Engineer: An arginine on a strand of the target stands out at this site, paired with two binder aspartates. The target is a WH2 domain-containing protein from Butyricicoccus, or possibly one domain of it.

Target: MKHPNRATVLCCNLNGTKAAKIKMAAVKLGLRIHTVSPDEFTLPLGRLVGLPAYADAEPLEGELFTQEMLIFHNFTEPQLDAFLAEIRRAGGVRLKAVVTPTNASWCISALYHELEAEHAAIQQQRQAHDENK

Starting minibinder: MKAKVKVNFPKDMLESLREGPGEVRLKSKKGEIRKMKLYLETIDGVEHVAIEYEGEVYREPFNSENVIVAILVAVNQAVDDYDLDVEEIEILKQ

The predicted pose of the binder on its target:
């Protein structure tokens, strides 16, 4: 009965009215929704979205985090565009990523740290540029 | 899923569900009626909506969210797993 190829959104640390708006939008768009509990932060993305190669993958090491994060799997381009518009309308979520062959073996905590590191690098690049002016 | 949602509770839905189970009825375009049991469950101090269908249980936390949204998220999972055709969803006390 389970359809591992369905478009799926993983929701980390969403609460309140924002979470309700985003989850309702996902329901209306026919997206599969998984609300990630903190004890799943050490599980590989591939296991969480149901990839057969990761069905028995063991937990990795990872730390808890509290920042909002959304992870998209198997979206068509129109589905993602529509859902991103709904996320913006609900107030926005800063950290967003898609599942890829590269990151499917990462746990959610590792993905979170990679996204924060990428954001920090962009800010440093902007600060260096502004200082040269 | 694109469906019309009706809520038929005589009073506050959350209070009613704390007193006993409810039901979700799914109506297809061809008139098929499917029933799911609806109840509340607390897991590790967090309240969840639970939807039971065909021996499977679908749970969604609703710590500070609208309980109706949590019900629809859980129902959506069952609808997806069983490829159900749904035109209308009714949430009611049983």
């Amino acid at each position: 009965m389970k359809h591992p190829n369905r478009a799926t959104v993983l929701c980390c640390n969403l609460n309140g009215t924002k979470a309700a708006k985003i989850k309702m939008a996902a329901v209306k768009l026919g997206l599969r929704i998984h609300t990630v509990s903190p004890d799943e932060f050490t599980l590989p993305l591939g296991r969480l979205v149901g990839l057969p190669a990761y069905a028995d993958a063991e937990p990795l090491e990872g730390e808890l985090f509290t920042q909002e994060m959304l992870i998209f799997h198997n979206f068509t381009e129109p589905q993602l565009d529509a859902f991103l518009a709904e996320i913006r309308r609900a107030g926005g979520v800063r950290l967003k990523a898609v599942v890829t062959p590269t990151n499917a073996s990462w746990c959610i905590s590792a993905l979170y740290h990679e996204l924060e590191a990428e954001h920090a690098a962009i800010q440093q690049q902007r600060q260096a540029h502004d200082e040269n002016k | 899923m694109k469906a019309k949602v009706k809520v038929n509770f005589p009073k506050d839905m959350l209070e009613s569900l704390r007193e006993g189970p409810g039901e979700v009825r799914l109506k297809s375009k061809k008139g098929e009626i499917r029933k799911m049991k609806l109840y509340l469950e607390t897991i590790d101090g967090v309240e969840h909506v639970a939807i039971e269908y065909e021996g499977e249980v679908y749970r969604e936390p609703f710590n500070s969210e609208n309980v109706i949204v949590a019900i629809l998220v859980a129902v959506n999972q069952a609808v997806d797993d069983y490829d159900l055709d749904v035109e209308e969803i009714e949430i009611l006390k049983q």

How do they meet?

Analyst: That arginine is Arg32. The binder's second helix lies across the target's Ala20, Met24 and Val27, then brings its own Asp80 and Asp81 up to Arg32. All structures and outcomes here are computed, and none has been checked by experiment.

Engineer: What does the binder mutation Gln77Asn do?

Analyst: Gln77, in that helix, only grazes target Arg32 and Ile33. Predicted affinity increases, making this the running best. Asn77 rests against Arg32, hydrogen-bonds to it through the backbone, and also bonds to Ile33's backbone. The shorter amide probably fits closer to the strand.

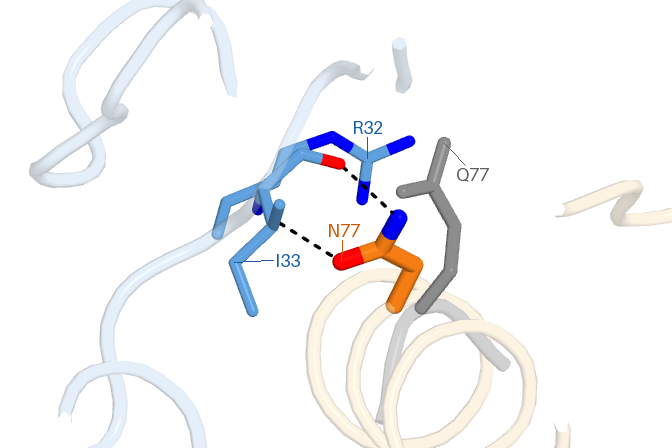
Gln77Asn, with the old side chain gray, the new one orange, and target Arg32 and Ile33 blue. The close-ups each come from a single predicted structure, whose polar contacts are dashed; the description keeps to bonds found in a majority of the models.

Engineer: And Lys2Arg/Glu65Arg, both in loops?

Analyst: Binder Lys2 skims target Lys28, while Glu65 touches target Ala19 and forms a salt bridge with Lys23. The pair is predicted to weaken binding and is dropped. Arg2 still skims Lys28, but Arg65 has no steady partner. Reversing the charge beside a lysine is the likelier cause.

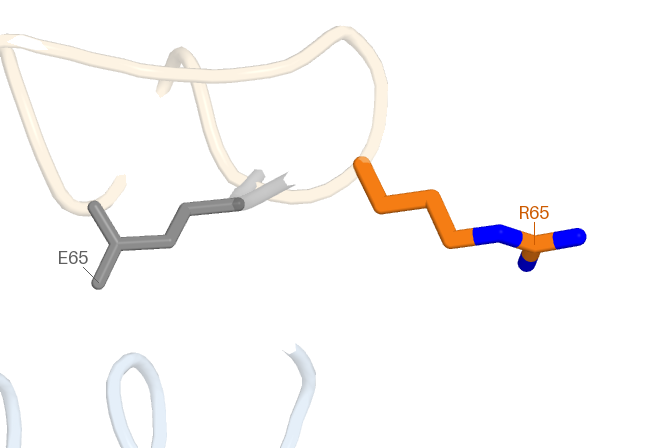
Glu65Arg, with the old binder overlaid on the new pose.

Engineer: What about Asp80Tyr/Tyr82Asp?

Analyst: Asp80 forms salt bridges with target Arg6 and Arg32, and Tyr82 leans on target Lys2. This comes out behind in the prediction. Tyr80 lies against both arginines and Asp82 pairs with that lysine, but binder Asn77 and Asp83 each lose a hydrogen bond. The new ring may displace its neighbours, though either mutation could be responsible.

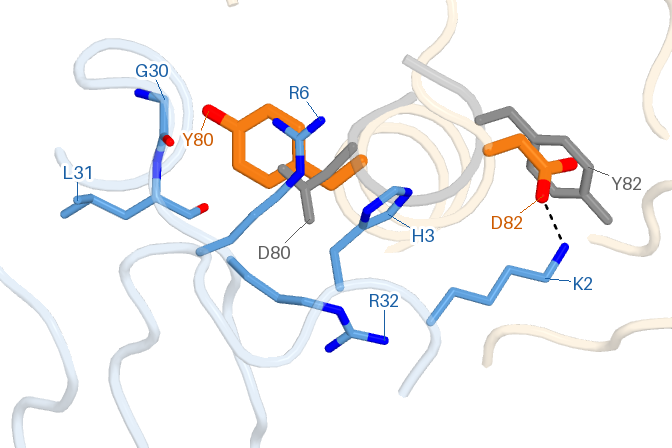
Asp80Tyr/Tyr82Asp with target Lys2, His3, Arg6 and Arg32.

Engineer: How does Leu72Lys/Asp81Asn fare?

Analyst: Leu72 sits on target Met24, and binder Asp81 contacts target Lys2, His3 and Arg32. Predicted affinity decreases. The binder docks differently, with Lys72 reaching the target's Glu77, Leu80 and Asp81, and Asn81 meeting target Arg94. Charging a hydrophobic contact while removing a salt bridge probably undermines the original arrangement.

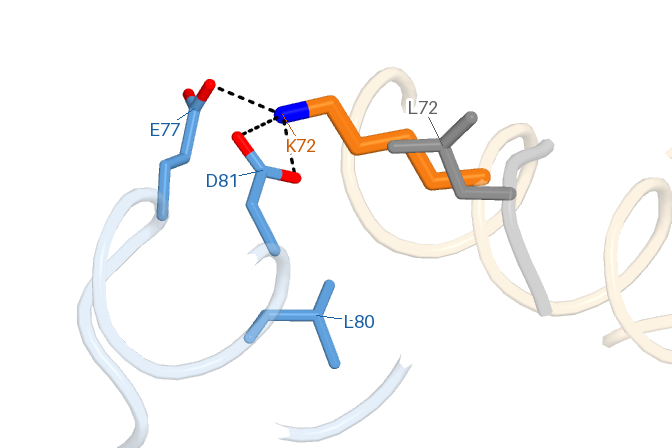
Leu72Lys with target Glu77, Leu80 and Asp81, the old binder overlaid on the new pose.

Engineer: What happens with Met1Leu, at the binder's tip?

Analyst: Met1 lies against target Val27, and their backbones share a hydrogen bond. The mutation is predicted to be beneficial and joins the running best. Leu1 makes the same contacts, so they don't explain the gain.

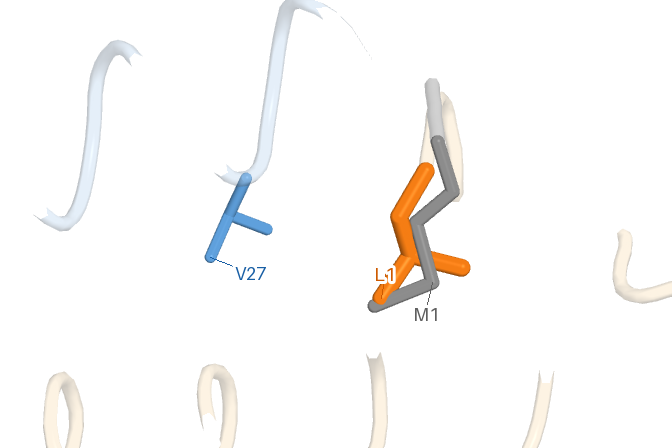
Met1Leu with target Val27.

Engineer: And Glu60Asn/Asn77Leu?

Analyst: Glu60, on a binder strand, pairs with target Lys23 and hydrogen-bonds to Thr35, while Asn77 holds target Arg32 and Ile33. This is predicted to be strongly deleterious. No reliable docking emerges, so there are no new contacts to read. Losing both a charge and a strand-binding amide may remove too much anchoring.

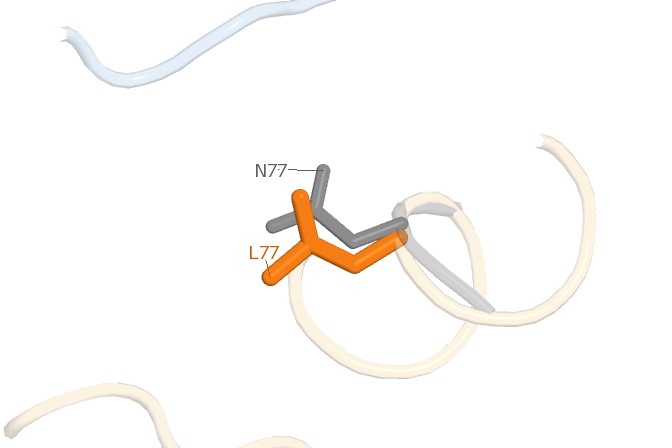
Asn77Leu, with the old binder overlaid on the new pose.

Engineer: What does Asn76Arg change?

Analyst: Asn76, in the helix, touches target Val27 and hydrogen-bonds to the backbone of Leu31. The variant is predicted to bind more weakly. Arg76 bonds to the backbones of target Gly30 and Leu31 but leaves Val27. A long side chain seems to fit this spot less well, despite the added bond.

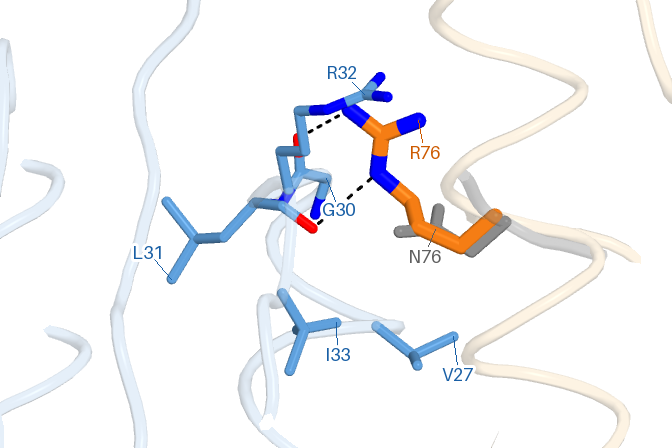
Asn76Arg with target Val27, Gly30 and Leu31.

Engineer: How about Val69Trp/Asp81Tyr?

Analyst: Val69, early in the helix, sits on target Ala20, and Asp81 has its salt bridge to Arg32. The pair falls far behind in the prediction, and the binder cannot be placed with confidence. Bulky rings at both ends might unseat the helix, but this round cannot separate their effects.

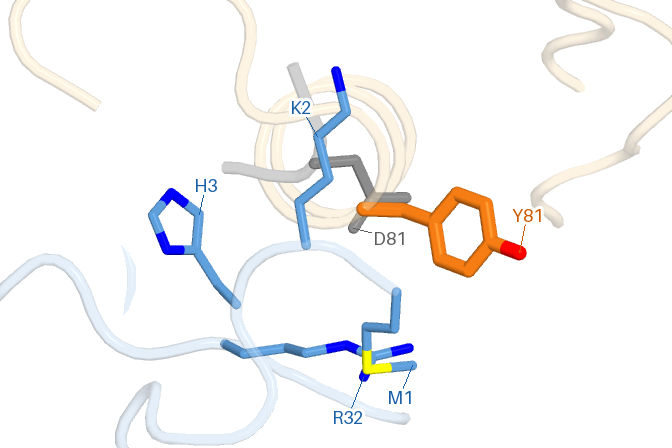
Asp81Tyr with target Met1, Lys2, His3 and Arg32.

Engineer: And Asp81Tyr alone?

Analyst: Besides pairing with Arg32, Asp81 rests on target Lys2 and makes a backbone hydrogen bond with His3. Predicted affinity decreases sharply. Tyr81 merely brushes that lysine, and the distant binder residues Ser64 and Glu65 lose contacts too. This mutation alone suffices for a large loss, suggesting that the aspartate helps position the whole binder.

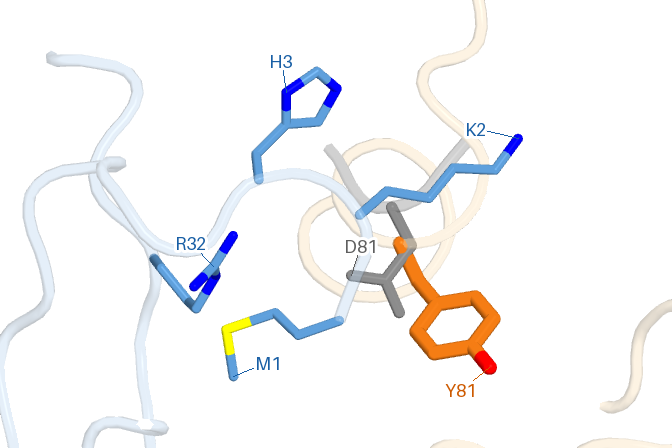
Asp81Tyr alone, with target Met1, Lys2, His3 and Arg32.

Engineer: What about Ser64His/Asp81Phe?

Analyst: Ser64, in a loop, hydrogen-bonds to the backbone of target Gly16, and Asp81 has those same partners. The pair is predicted to weaken binding greatly. His64 finds no lasting contact, Phe81 only grazes target Met1 and Lys2, and binder Asn77 lets go of Arg32. The missing carboxylate is again a likely cause, although His64 may contribute.

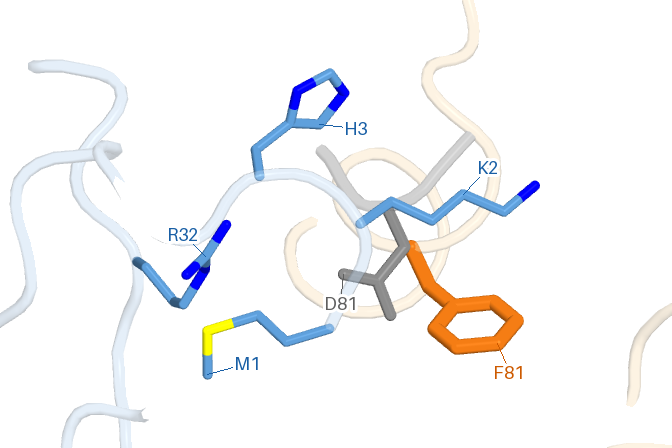
Asp81Phe with target Met1, Lys2, His3 and Arg32.

Engineer: How does Asn63Glu/Asn66His do, in that same loop?

Analyst: Asn63 hardly reaches target Asn15, and Asn66 has no regular partner. This comes out ahead in the prediction, and both mutations are kept. Glu63 bonds to Gly16's backbone, His66 settles on Ala20, and binder Val69 gains target Met24. Binder Ser64 loses its hydrogen bond, and Glu65 loses Ala19 and its Lys23 salt bridge. The loop may now seat the helix better, though neither mutation can take sole credit.

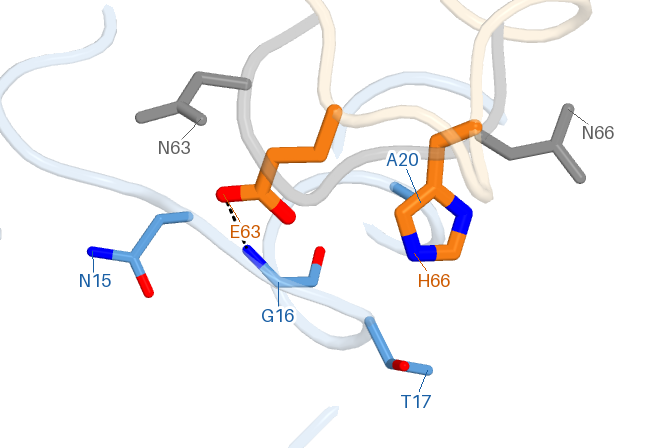
Asn63Glu/Asn66His with target Asn15, Gly16, Thr17 and Ala20.

Engineer: And Val69Asn?

Analyst: Val69 now spans target Ala20 and Met24. The variant is predicted to bind far more weakly. Asn69 retains only Met24, and burying an amide on this hydrophobic patch probably strips away water without supplying hydrogen bonds in return.

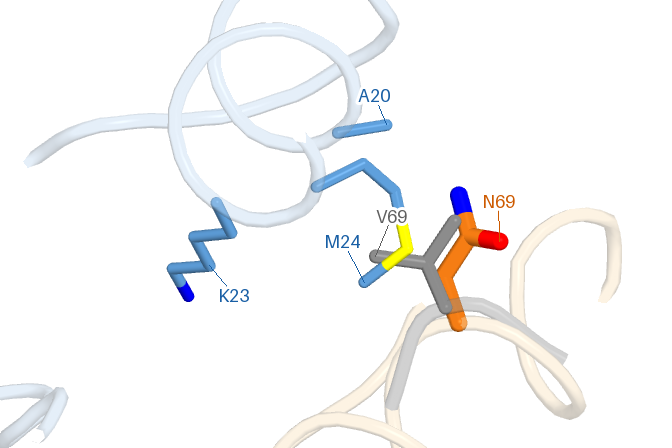
Val69Asn with target Ala20, Lys23 and Met24.

Engineer: What comes of Asp44Asn/Asp80Val?

Analyst: Asp44, in a loop, has no stable target contact, while Asp80 pairs with Arg6 and Arg32. The combination is predicted to strengthen binding and becomes the running best. Asn44 just reaches target Asp39, and Val80 rests on Arg6. Position 80's salt bridges go, as do binder Asp83's bridge to Arg6 and Asn77's backbone bond to Arg32, so the contacts don't readily explain the gain. Less repulsion near Asp39 is one possibility.

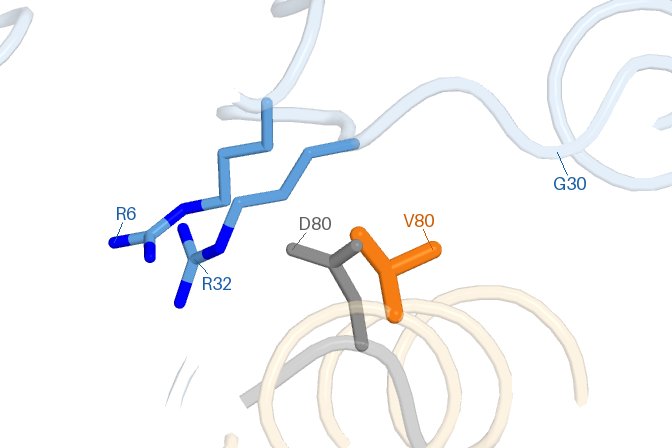
Asp80Val with target Arg6, Gly30 and Arg32.

Engineer: What about Lys2Trp in the binder?

Analyst: That lysine only skims target Lys28. The mutation is predicted to be neutral and is not kept. Trp2 makes the same glancing contact, so the position seems peripheral.

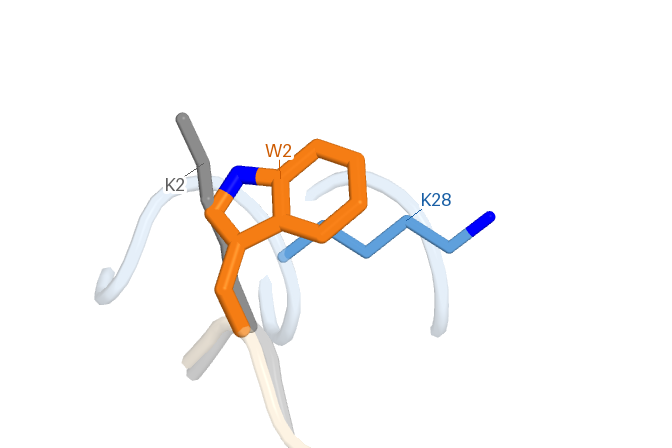
Lys2Trp with target Lys28.

Engineer: And Asn76Tyr?

Analyst: Asn76 still touches target Val27 and bonds to Leu31's backbone. Predicted affinity decreases steeply. Tyr76 lies against Val27 and Gly30, and its hydrogen bond moves to Gly30's backbone. As with arginine, a larger side chain probably keeps the helix from sitting snugly.

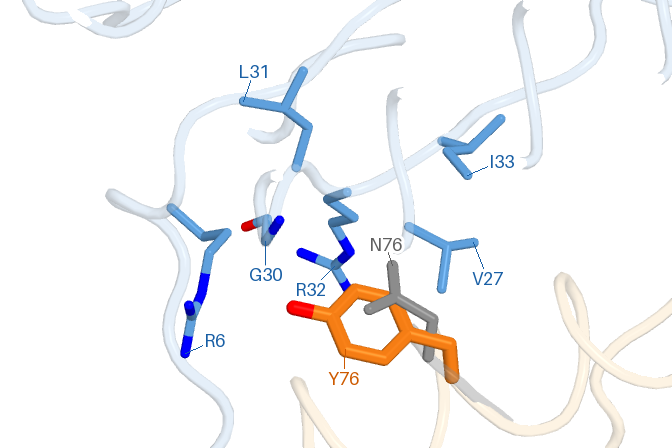
Asn76Tyr with target Val27, Gly30 and Leu31.

Engineer: How does His66Tyr fare?

Analyst: His66 rests on target Ala20. The variant comes out about level in the prediction, so histidine stays. Tyr66 keeps Ala20, reaches target Gly16 and hydrogen-bonds to Thr17, while binder Val80 gains Arg32. The contacts don't explain why these additions bring no clear benefit.

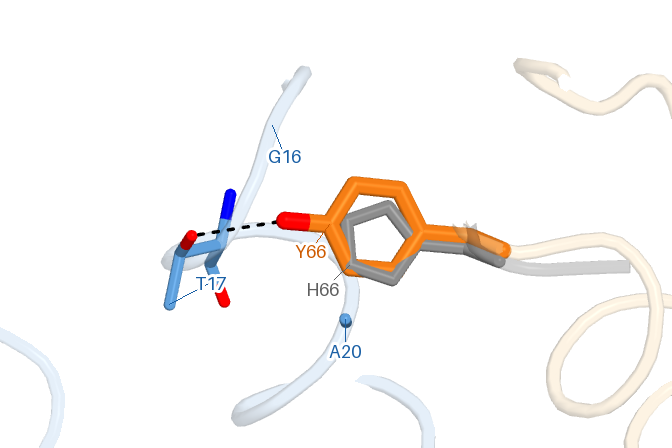
His66Tyr with target Gly16, Thr17 and Ala20.

Engineer: Which design is best overall?

Analyst: The one carrying Met1Leu/Asp44Asn/Asn63Glu/Asn66His/Gln77Asn/Asp80Val. It is predicted to bind far more tightly than the start, with a confidently modelled interface.

Its sequence: LKAKVKVNFPKDMLESLREGPGEVRLKSKKGEIRKMKLYLETINGVEHVAIEYEGEVYREPFESEHVIVAILVAVNNAVVDYDLDVEEIEILKQ

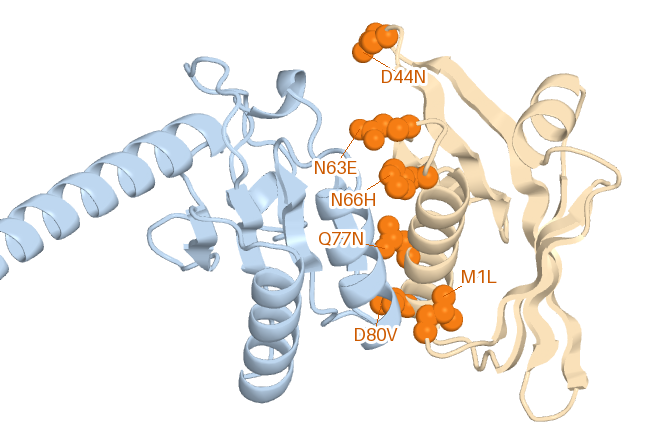
The final complex, with the target pale blue, the binder pale orange, and side chains that differ from the start as orange spheres.

Engineer: So what does this target want from a binder?

Analyst: The predictions favor a helix with hydrophobic side chains, here Val69, Leu72 and Val73, over target Ala20, Met24 and Ile33. They favor compact amides at binder positions 76 and 77, bonding to the backbones of target Leu31 and Ile33, and an aspartate at 81 facing Arg32. Every variant replacing that aspartate falls behind, whereas position 80 can do without its charge, at least alongside Asp44Asn.

Around the helix, the favored design sets Leu1 on target Val27, Glu60 against Lys23 and Thr35, and Glu63 at Gly16's backbone. Histidine or tyrosine serves at binder position 66. The predictions argue against a polar residue at 69, large side chains at 76 and aromatic rings at 81. Less certainly, since these come with other mutations, they also disfavor positive charges at 65 and 72.